Scientist: This site on TsaE, a Flavobacteriales tRNA threonylcarbamoyladenosine biosynthesis protein, mixes greasy side chains with charged loops. How can a helical minibinder cover the first without stranding charges from the second?

The target sequence is: MIIEIENESALKQAAEKLISTYGLGVYAFKGDMGAGKTTFIRNILHYIGISDFEGSPTFAIIQCYGGTNLIYHLDCYRIENQAEGFDIGLFELFTDSAYFFIEWPEKIESFLPTNVIWVYIRKEENSEKRIIEITHDNQP

The starting binder is: MPSDKTPDEILDDFERKFKKERKKAKKAWKKAKKKGDDKAVDLVELRFAVAFMRLSLNAAKQFRAAGLEDGDDLDKLTRRVQKQNRKMFR

In silico complex, binder last:
Amino acid sequence: MIIEIENESALKQAAEKLISTYGLGVYAFKGDMGAGKTTFIRNILHYIGISDFEGSPTFAIIQCYGGTNLIYHLDCYRIENQAEGFDIGLFELFTDSAYFFIEWPEKIESFLPTNVIWVYIRKEENSEKRIIEITHDNQP
Amino acid sequence: MPSDKTPDEILDDFERKFKKERKKAKKAWKKAKKKGDDKAVDLVELRFAVAFMRLSLNAAKQFRAAGLEDGDDLDKLTRRVQKQNRKMFR
């Protein structure tokens, strides 16, 4: 699924489409710094009823939100050594019983489940447009 | 396996276990910071995040097993979990 984003209204519609299509589960957001990952996550959280978005986690790797379901927002930017993640059971925590929104998923890619919803965000050259490409289950 | 736990008992269990994990993580975090070991700091933070997720997901699982999936009960759980998350690394 490919979505062109020209404005905030289109971003809100993309967030609605994403969550209504896939529901609870693990969402991995790839894109360069400044591509709009955190802004898109804000719109997703707003769609599922969270109005107190606090931005990307800055003092810990994780931010949790409450509501009808548990929601975890992870920012893996500072993770450099993945070997210890296997030993502490990170692989076993990702389920379809909560929302997990992961920035910089390449830092923990070996621990992500096979049914991750991949969200690729890029900025078009010479434009304020963003392109959001979503893939699921088809990409090992 | 009837779950005998009330919503408050499940929440108190979660908060007690979280407090224990936070104390352990904070001690390890301070030790790593004092040594200037940035890799150890990152690992402590990752281990703590994993412990927090495990405890909060298990609490939610206990709520579901006890039939406490109604909006008010589950909402109370998730807000208490969020409150504890805000205390991480204070």
């Amino acid at each position: 699924m490919i979505i062109e984003i020209e404005n905030e209204s289109a971003l809100k519609q993309a967030a609605e489409k994403l969550i209504s299509t896939y529901g609870l589960g693990v969402y991995a957001f790839k894109g360069d710094m400044g591509a709009g990952k955190t802004t898109f996550i804000r719109n997703i959280l707003h769609y599922i009823g969270i109005s107190d978005f606090e931005g990307s986690p800055t003092f810990a790797i994780i931010q949790c939100y409450g509501g009808t379901n548990l929601i975890y927002h992870l920012d893996c930017y500072r993770i450099e050594n993945q070997a210890e993640g296997f030993d502490i059971g990170l692989f076993e925590l990702f389920t379809d019983s909560a929302y997990f929104f992961i920035e910089w998923p390449e830092k923990i890619e070996s621990f992500l489940p096979t049914n991750v919803i991949w969200v690729y965000i890029r900025k078009e050259e010479n434009s304020e447009k963003r392109i959001i490409e979503i893939t699921h289950d088809n990409q090992p | 396996m009837p779950s005998d736990k009330t919503p408050d008992e499940i929440l108190d269990d979660f908060e007690r276990k979280f407090k224990k994990e936070r104390k352990k993580a904070k001690k390890a975090w301070k030790k790593a910071k004092k040594k200037g070991d940035d890799k150890a700091v990152d690992l402590v933070e990752l281990r703590f995040a994993v412990a927090f997720m495990r405890l909060s997901l298990n609490a939610a699982k206990q709520f579901r097993a006890a039939g406490l999936e109604d909006g008010d009960d589950l909402d109370k759980l998730t807000r208490r979990v969020q409150k504890q998350n805000r205390k991480m690394f204070r």

Colleague: It begins with helix 2 across the hydrophobic patch and helix 3 along a strand and nearby loops. The structures and outcomes here are computed, and real binding may differ. Each variant is compared with the template, the best design so far, and mutations are always in the binder.

Scientist: What do Ala60→Arg and Gln82→Arg mean for binding?

Colleague: Improvement, as predicted, so this becomes the template. On helix 3, Gln82 hydrogen-bonds to target Asp52, whereas arginine forms salt bridges with both Asp52 and Glu54. On helix 2, Arg60 reaches the backbone of target Thr68. Charge pairing plausibly helps, though the mutations share the credit.

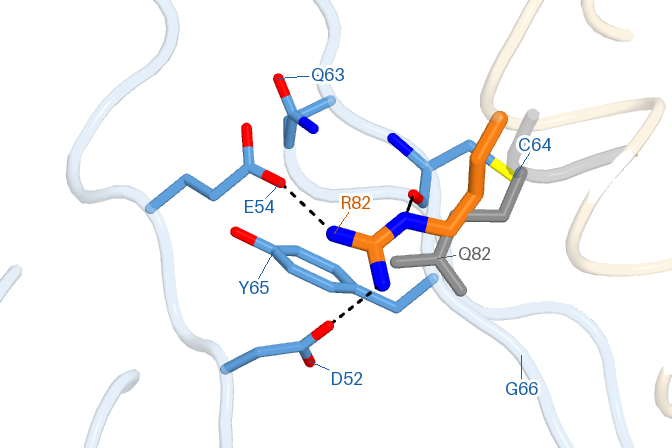
Gln82→Arg near target Asp52, Glu54 and Cys64, with the old side chain gray, the new one orange and target residues blue. Dashes in these pictures mark polar contacts in a single prediction; the text goes by what most predictions agree on, which may be fewer bonds.

Scientist: How would you characterise Glu45→Asp, Phe52→Leu and Lys61→Arg?

Colleague: Neutral: predicted binding is about the same, and the template stays. On helix 2, Asp45 gains a salt bridge to target Arg78, and Arg61 preserves one to target Asp96. Leucine gives up most of Phe52's packing against target Ile62, Cys64 and Tyr72. Gains and losses may cancel.

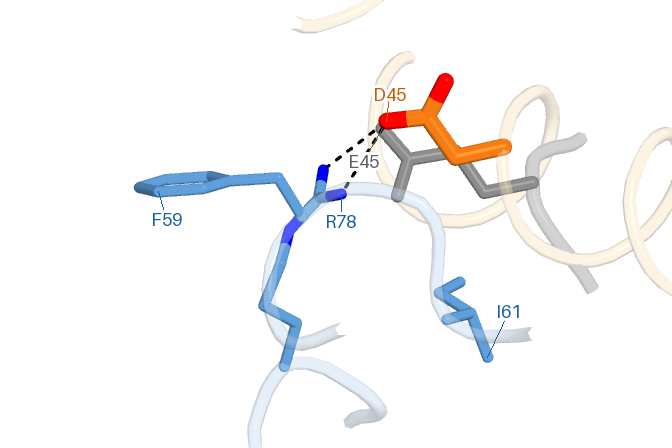
Glu45→Asp with target Phe59, Ile61 and Arg78.

Scientist: Should I worry about Leu43→Lys with Met53→Lys?

Colleague: Yes, binding is predicted to worsen greatly, and no reliable pose emerges. Leu43 has no steady contact, but Met53, in the middle of helix 2, nestles among target Ile62, Tyr72, Leu74, Leu93 and Phe100. Burying a charge there is the likely problem.

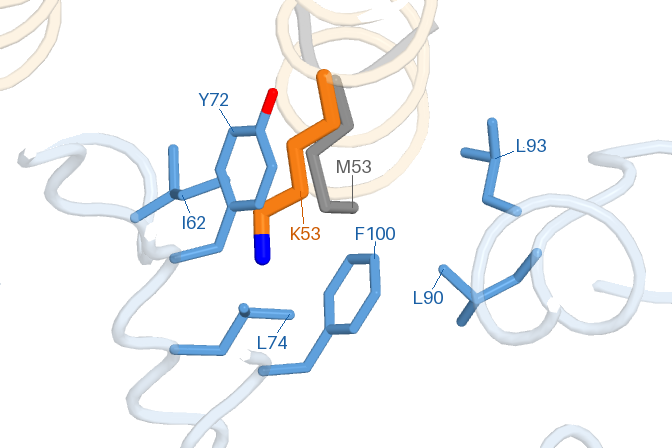
Met53→Lys laid onto the template's pose, with target Ile62, Tyr72, Leu93 and Phe100.

Scientist: What do Val50→Trp, Leu74→Pro and Arg82→Tyr do to affinity?

Colleague: They reduce it in the prediction. Tyr82 hydrogen-bonds to target Glu54 but cannot replace arginine's salt bridges. Trp50 trades target Ile88 and Leu93 for Ile62 and Leu74. The binder's Pro74 loosens contact with target Thr68 and may strain helix 3. Any of these could contribute.

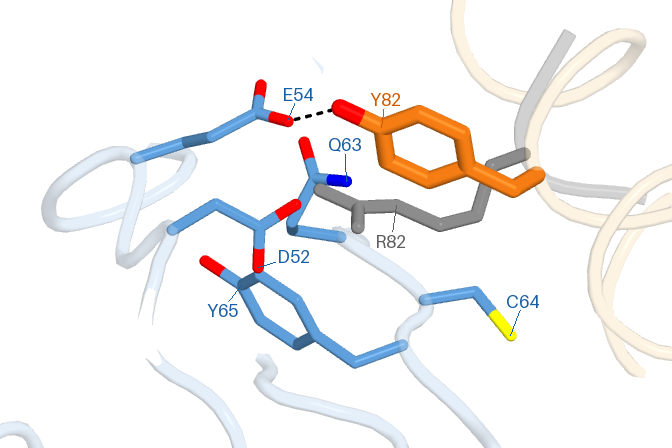
Arg82→Tyr with target Asp52, Glu54 and Tyr65.

Scientist: A verdict on Leu46→Met with Phe52→Lys?

Colleague: Unchanged, by the prediction, so the template stands. The pose shifts, and Met46 on helix 2 adds target Phe59 and Ile79 to leucine's contact with Ile88. Lys52 merely grazes target Ile62. Again the ring goes without a net penalty, suggesting that it is dispensable or compensated for.

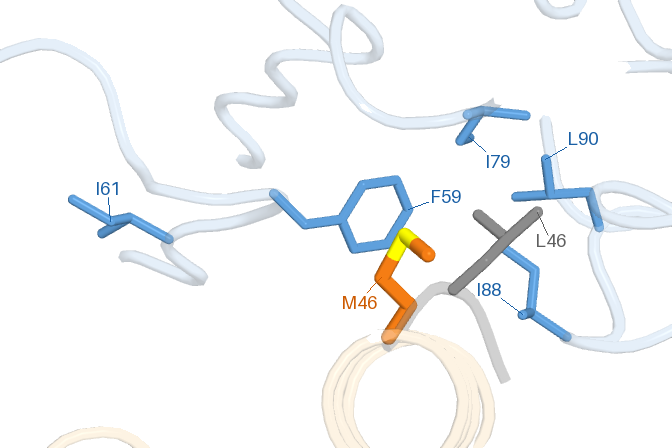
Leu46→Met with target Phe59, Ile79 and Ile88.

Scientist: How do Trp29→Tyr and Gly71→Glu affect binding?

Colleague: Favourably: modelled binding improves, and both enter the template. Neither position, on helices 1 and 3 respectively, steadily touches the target before or after. Elsewhere, binder Glu45 and Val81 gain packing while Ala49 and Phe89 lose some. The contacts don't explain this result.

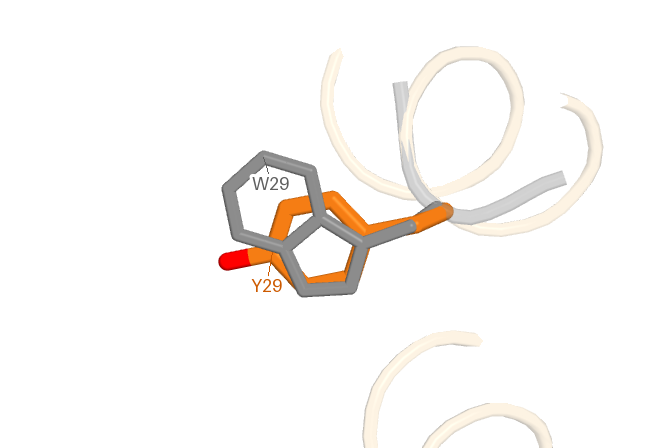
Trp29→Tyr, with no target residue close enough to draw.

Scientist: Could Arg60→Ala, Arg82→Gln and Arg90→Gln wreck binding?

Colleague: Yes, a large loss is expected. Ala60 cannot reach the backbone of target Thr68, and Gln82 keeps packing on target Tyr65 but loses the salt bridges. Arg90, at the binder's tail, only brushes target Phe59 to begin with. That points to the reverted arginines, without separating them.

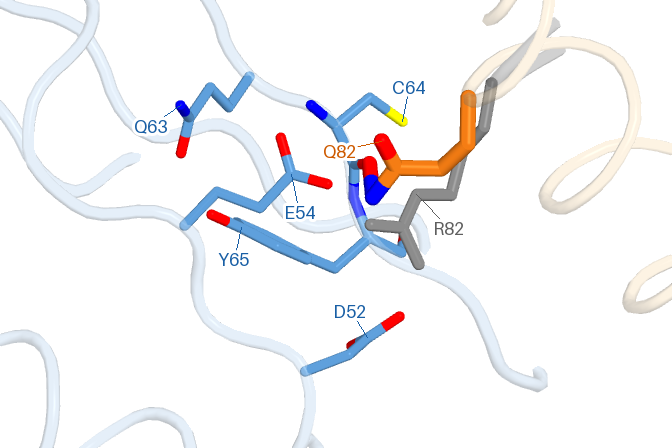
Arg82→Gln with target Asp52, Glu54 and Tyr65.

Scientist: What happens to affinity with Ser56→Pro and Leu57→Val?

Colleague: Predicted affinity falls sharply, and the pose moves. Proline removes Ser56's hydrogen bond to target Tyr72, while Val57 still touches that ring but no longer reaches target Asp96. Both new residues are poor helix formers, so helix 2 itself may suffer.

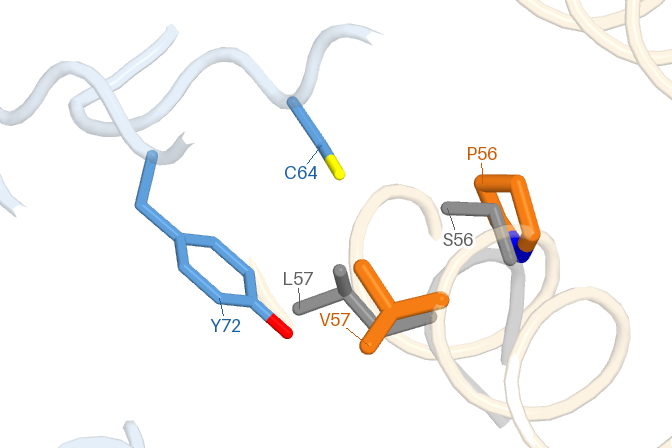
Ser56→Pro and Leu57→Val near target Cys64 and Tyr72, with the old binder laid onto the new pose.

Scientist: Your verdict on Met53→Phe with Arg86→Leu?

Colleague: Decline, and a steep one in the prediction. Phe53 stays in the hydrophobic pocket and adds target Leu90 and Phe94, but the pose shifts and binder Asp42 loses its hold on target Ile79 and Glu80. Position 86 on helix 3 makes only glancing contact either way. Perhaps the pocket suits flexible methionine better than a rigid ring.

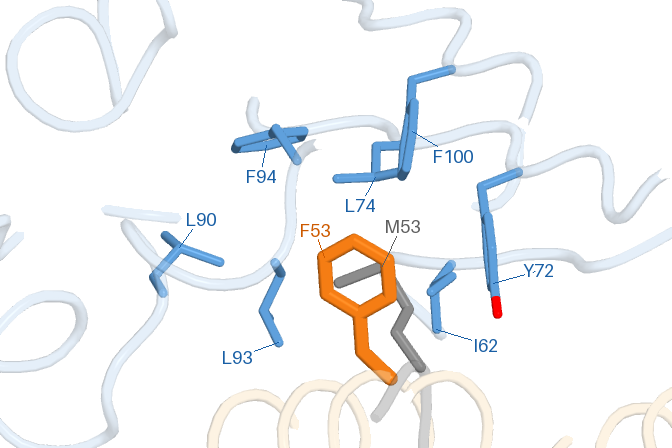
Met53→Phe with target Ile62, Tyr72, Leu90, Phe94 and Phe100.

Scientist: Characterise Lys39→Arg, Arg64→Lys and Leu74→Arg for me.

Colleague: Unfavourable: computed binding suffers. Arg39, early in helix 2, exchanges packing on target Asn81 for salt bridges to Glu80 and Glu84. Arg74 hydrogen-bonds to the backbone of target Thr68, and position 64 loses a faint contact. However, binder Asp42 loses its backbone hydrogen bonds to target Glu80 and Asn81, which may outweigh the new pairs.

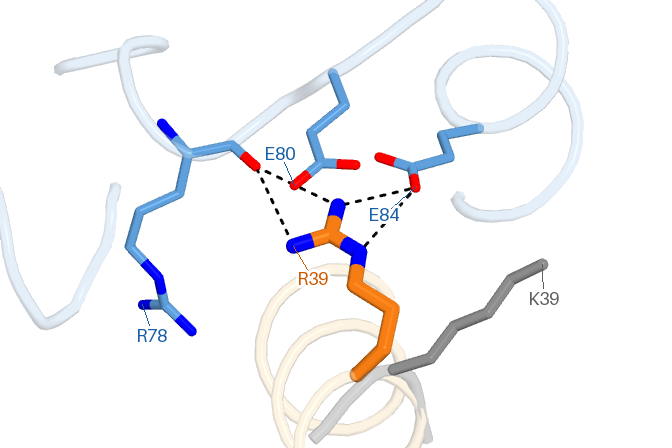
Lys39→Arg near target Arg78, Glu80 and Glu84, with the old binder laid onto the new pose.

Scientist: Are Asn85→Asp and Phe89→Ala cause for concern?

Colleague: Yes, weaker binding is predicted. Late in helix 3, Asn85 hydrogen-bonds to target Gln63 and the backbone of Ile62 and Cys64. Aspartate loses the Ile62 bond, plausibly because it lacks the amide's donor group. Position 89 only skims target Phe59 in either form, though its role isn't excluded.

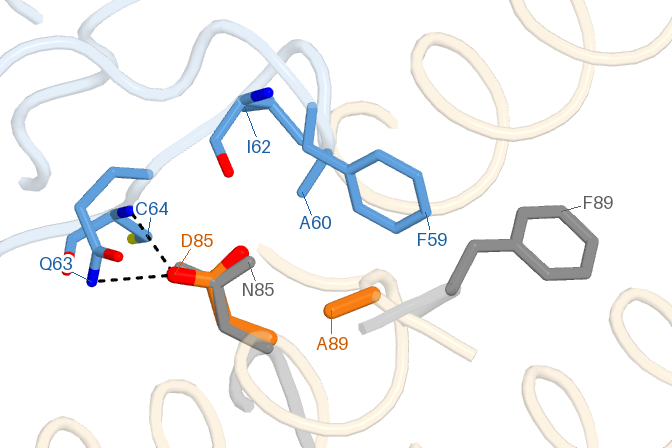
Asn85→Asp and Phe89→Ala with target Phe59, Ile62, Gln63 and Cys64.

Scientist: Where do Thr78→Met and Arg82→Leu leave affinity?

Colleague: Far lower, according to the prediction. The pose shifts, and Met78 on helix 3 loses threonine's close fit against target Gly66. Leu82 packs on target Thr58, Phe59 and Cys64 instead of pairing with the acids. Hydrophobic contact seems a poor substitute here.

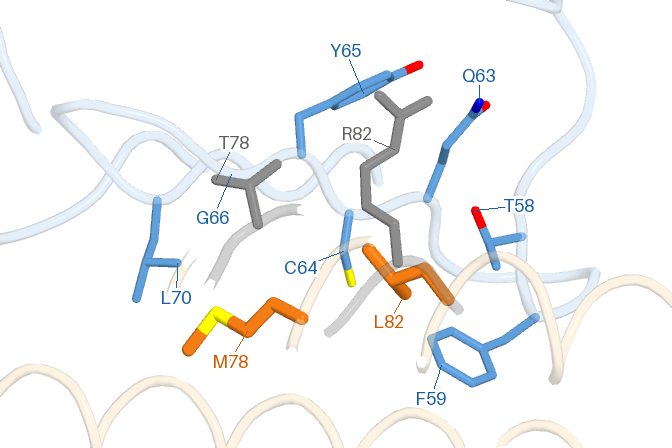
Arg82→Leu and Thr78→Met with target Thr58, Phe59, Cys64 and Gly66.

Scientist: Sum up Asp38→Lys, Asp73→Asn and Val81→Ala.

Colleague: Improvement is the prediction, and all three join the template. On helix 2, Asp38 hardly meets target Asn81, whereas lysine hydrogen-bonds to the backbone of Arg78 and packs on Glu80. Position 73 stays out of contact, and Ala81 eases away from target Cys64. Binder Arg60 switches to target Asp96 and the Ser97 backbone. Shedding negative charge may suit this acidic surface, but no mutation is isolated.

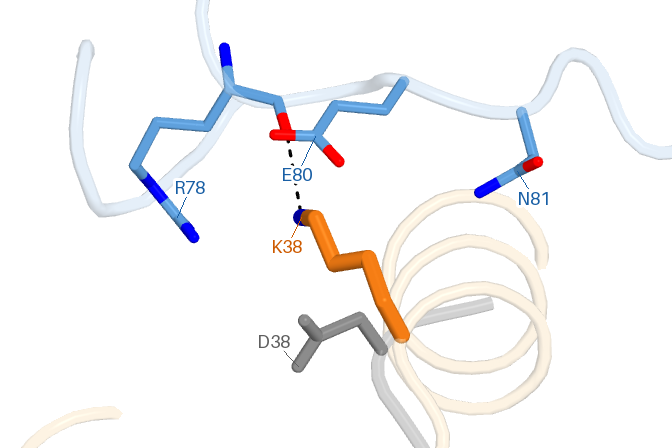
Asp38→Lys with target Arg78, Glu80 and Asn81.

Scientist: What is the effect of Leu57→Met with Asp75→Tyr?

Colleague: Neutral: expected binding barely changes, and the template stays. Met57 keeps target Tyr72 and Asp96 and adds Leu93 and Phe100, while position 75 on helix 3 remains peripheral. More contact need not mean a better design.

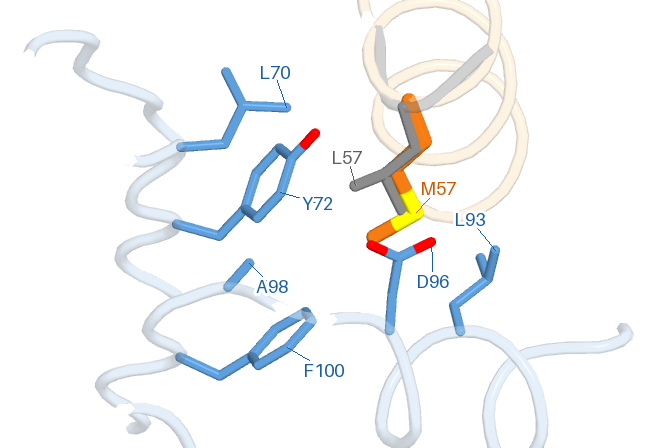
Leu57→Met with target Tyr72, Leu93, Asp96 and Phe100.

Scientist: Is there a risk in Ser56→Leu with Arg82→Val?

Colleague: Yes, predicted binding is much worse, with a shifted pose. Leu56 packs on target Leu70 instead of hydrogen-bonding to Tyr72. Val82 touches target Cys64 but offers the acids nothing. Both polar anchors disappear together, so I can't divide the blame.

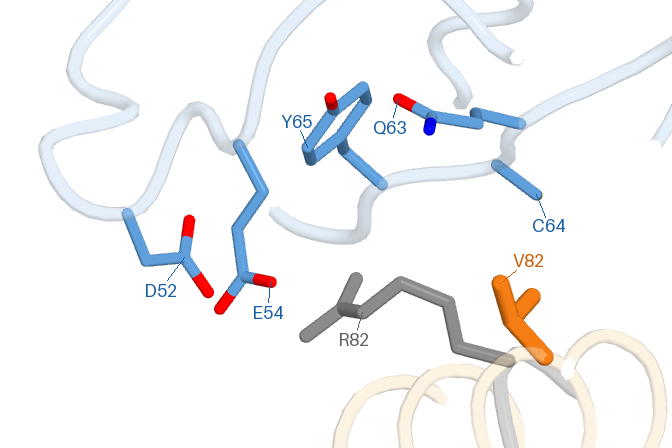
Arg82→Val with target Asp52, Glu54 and Cys64.

Scientist: How does affinity respond to Asp42→Tyr and Arg47→Pro?

Colleague: It drops in the prediction. Asp42 hydrogen-bonds to target Asn81 and the loop backbone there, while tyrosine retains only packing on Ile79. Pro47 lies closer against target Phe86 than arginine does, but may kink helix 2. Either could be costly.

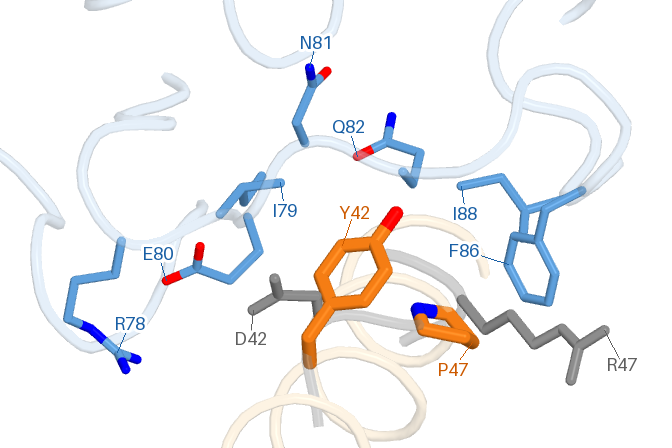
Asp42→Tyr and Arg47→Pro with target Ile79, Glu80, Asn81 and Phe86.

Scientist: Which design is best overall?

Colleague: The one carrying Trp29→Tyr, Asp38→Lys, Ala60→Arg, Gly71→Glu, Asp73→Asn, Val81→Ala and Gln82→Arg. It is predicted to bind far better than the start, with a confidently modelled interface.

Its sequence is: MPSDKTPDEILDDFERKFKKERKKAKKAYKKAKKKGDKKAVDLVELRFAVAFMRLSLNARKQFRAAGLEDEDNLDKLTRRARKQNRKMFR

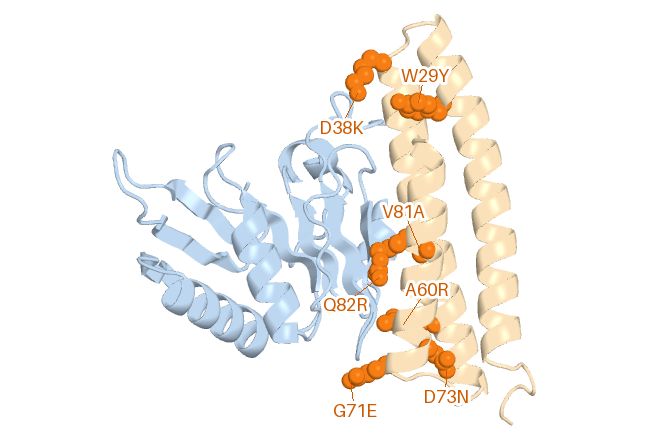
The final complex, with the target pale blue, the binder pale orange and side chains that differ from the start as orange spheres.

Scientist: So what does this target want from a binder?

Colleague: The predictions favor a hydrophobic centre with polar anchors around it, although grouped mutations make each assignment an inference. Binder Leu46, Val50 and flexible Met53 cover the greasy patch, with small Ser56 hydrogen-bonding to target Tyr72. Arg82 pairs with target Asp52 and Glu54, and every variant replacing it fares worse. Arg60 meets target Asp96, Lys38 and Asp42 hold the loop around target Glu80, and Thr78 and Asn85 hydrogen-bond to target backbone. Position 52 appears tolerant, and 57 takes leucine or methionine.

The predictions argue against a charge or ring at 53, prolines within the contacting helices, and trading those polar anchors for hydrophobic packing.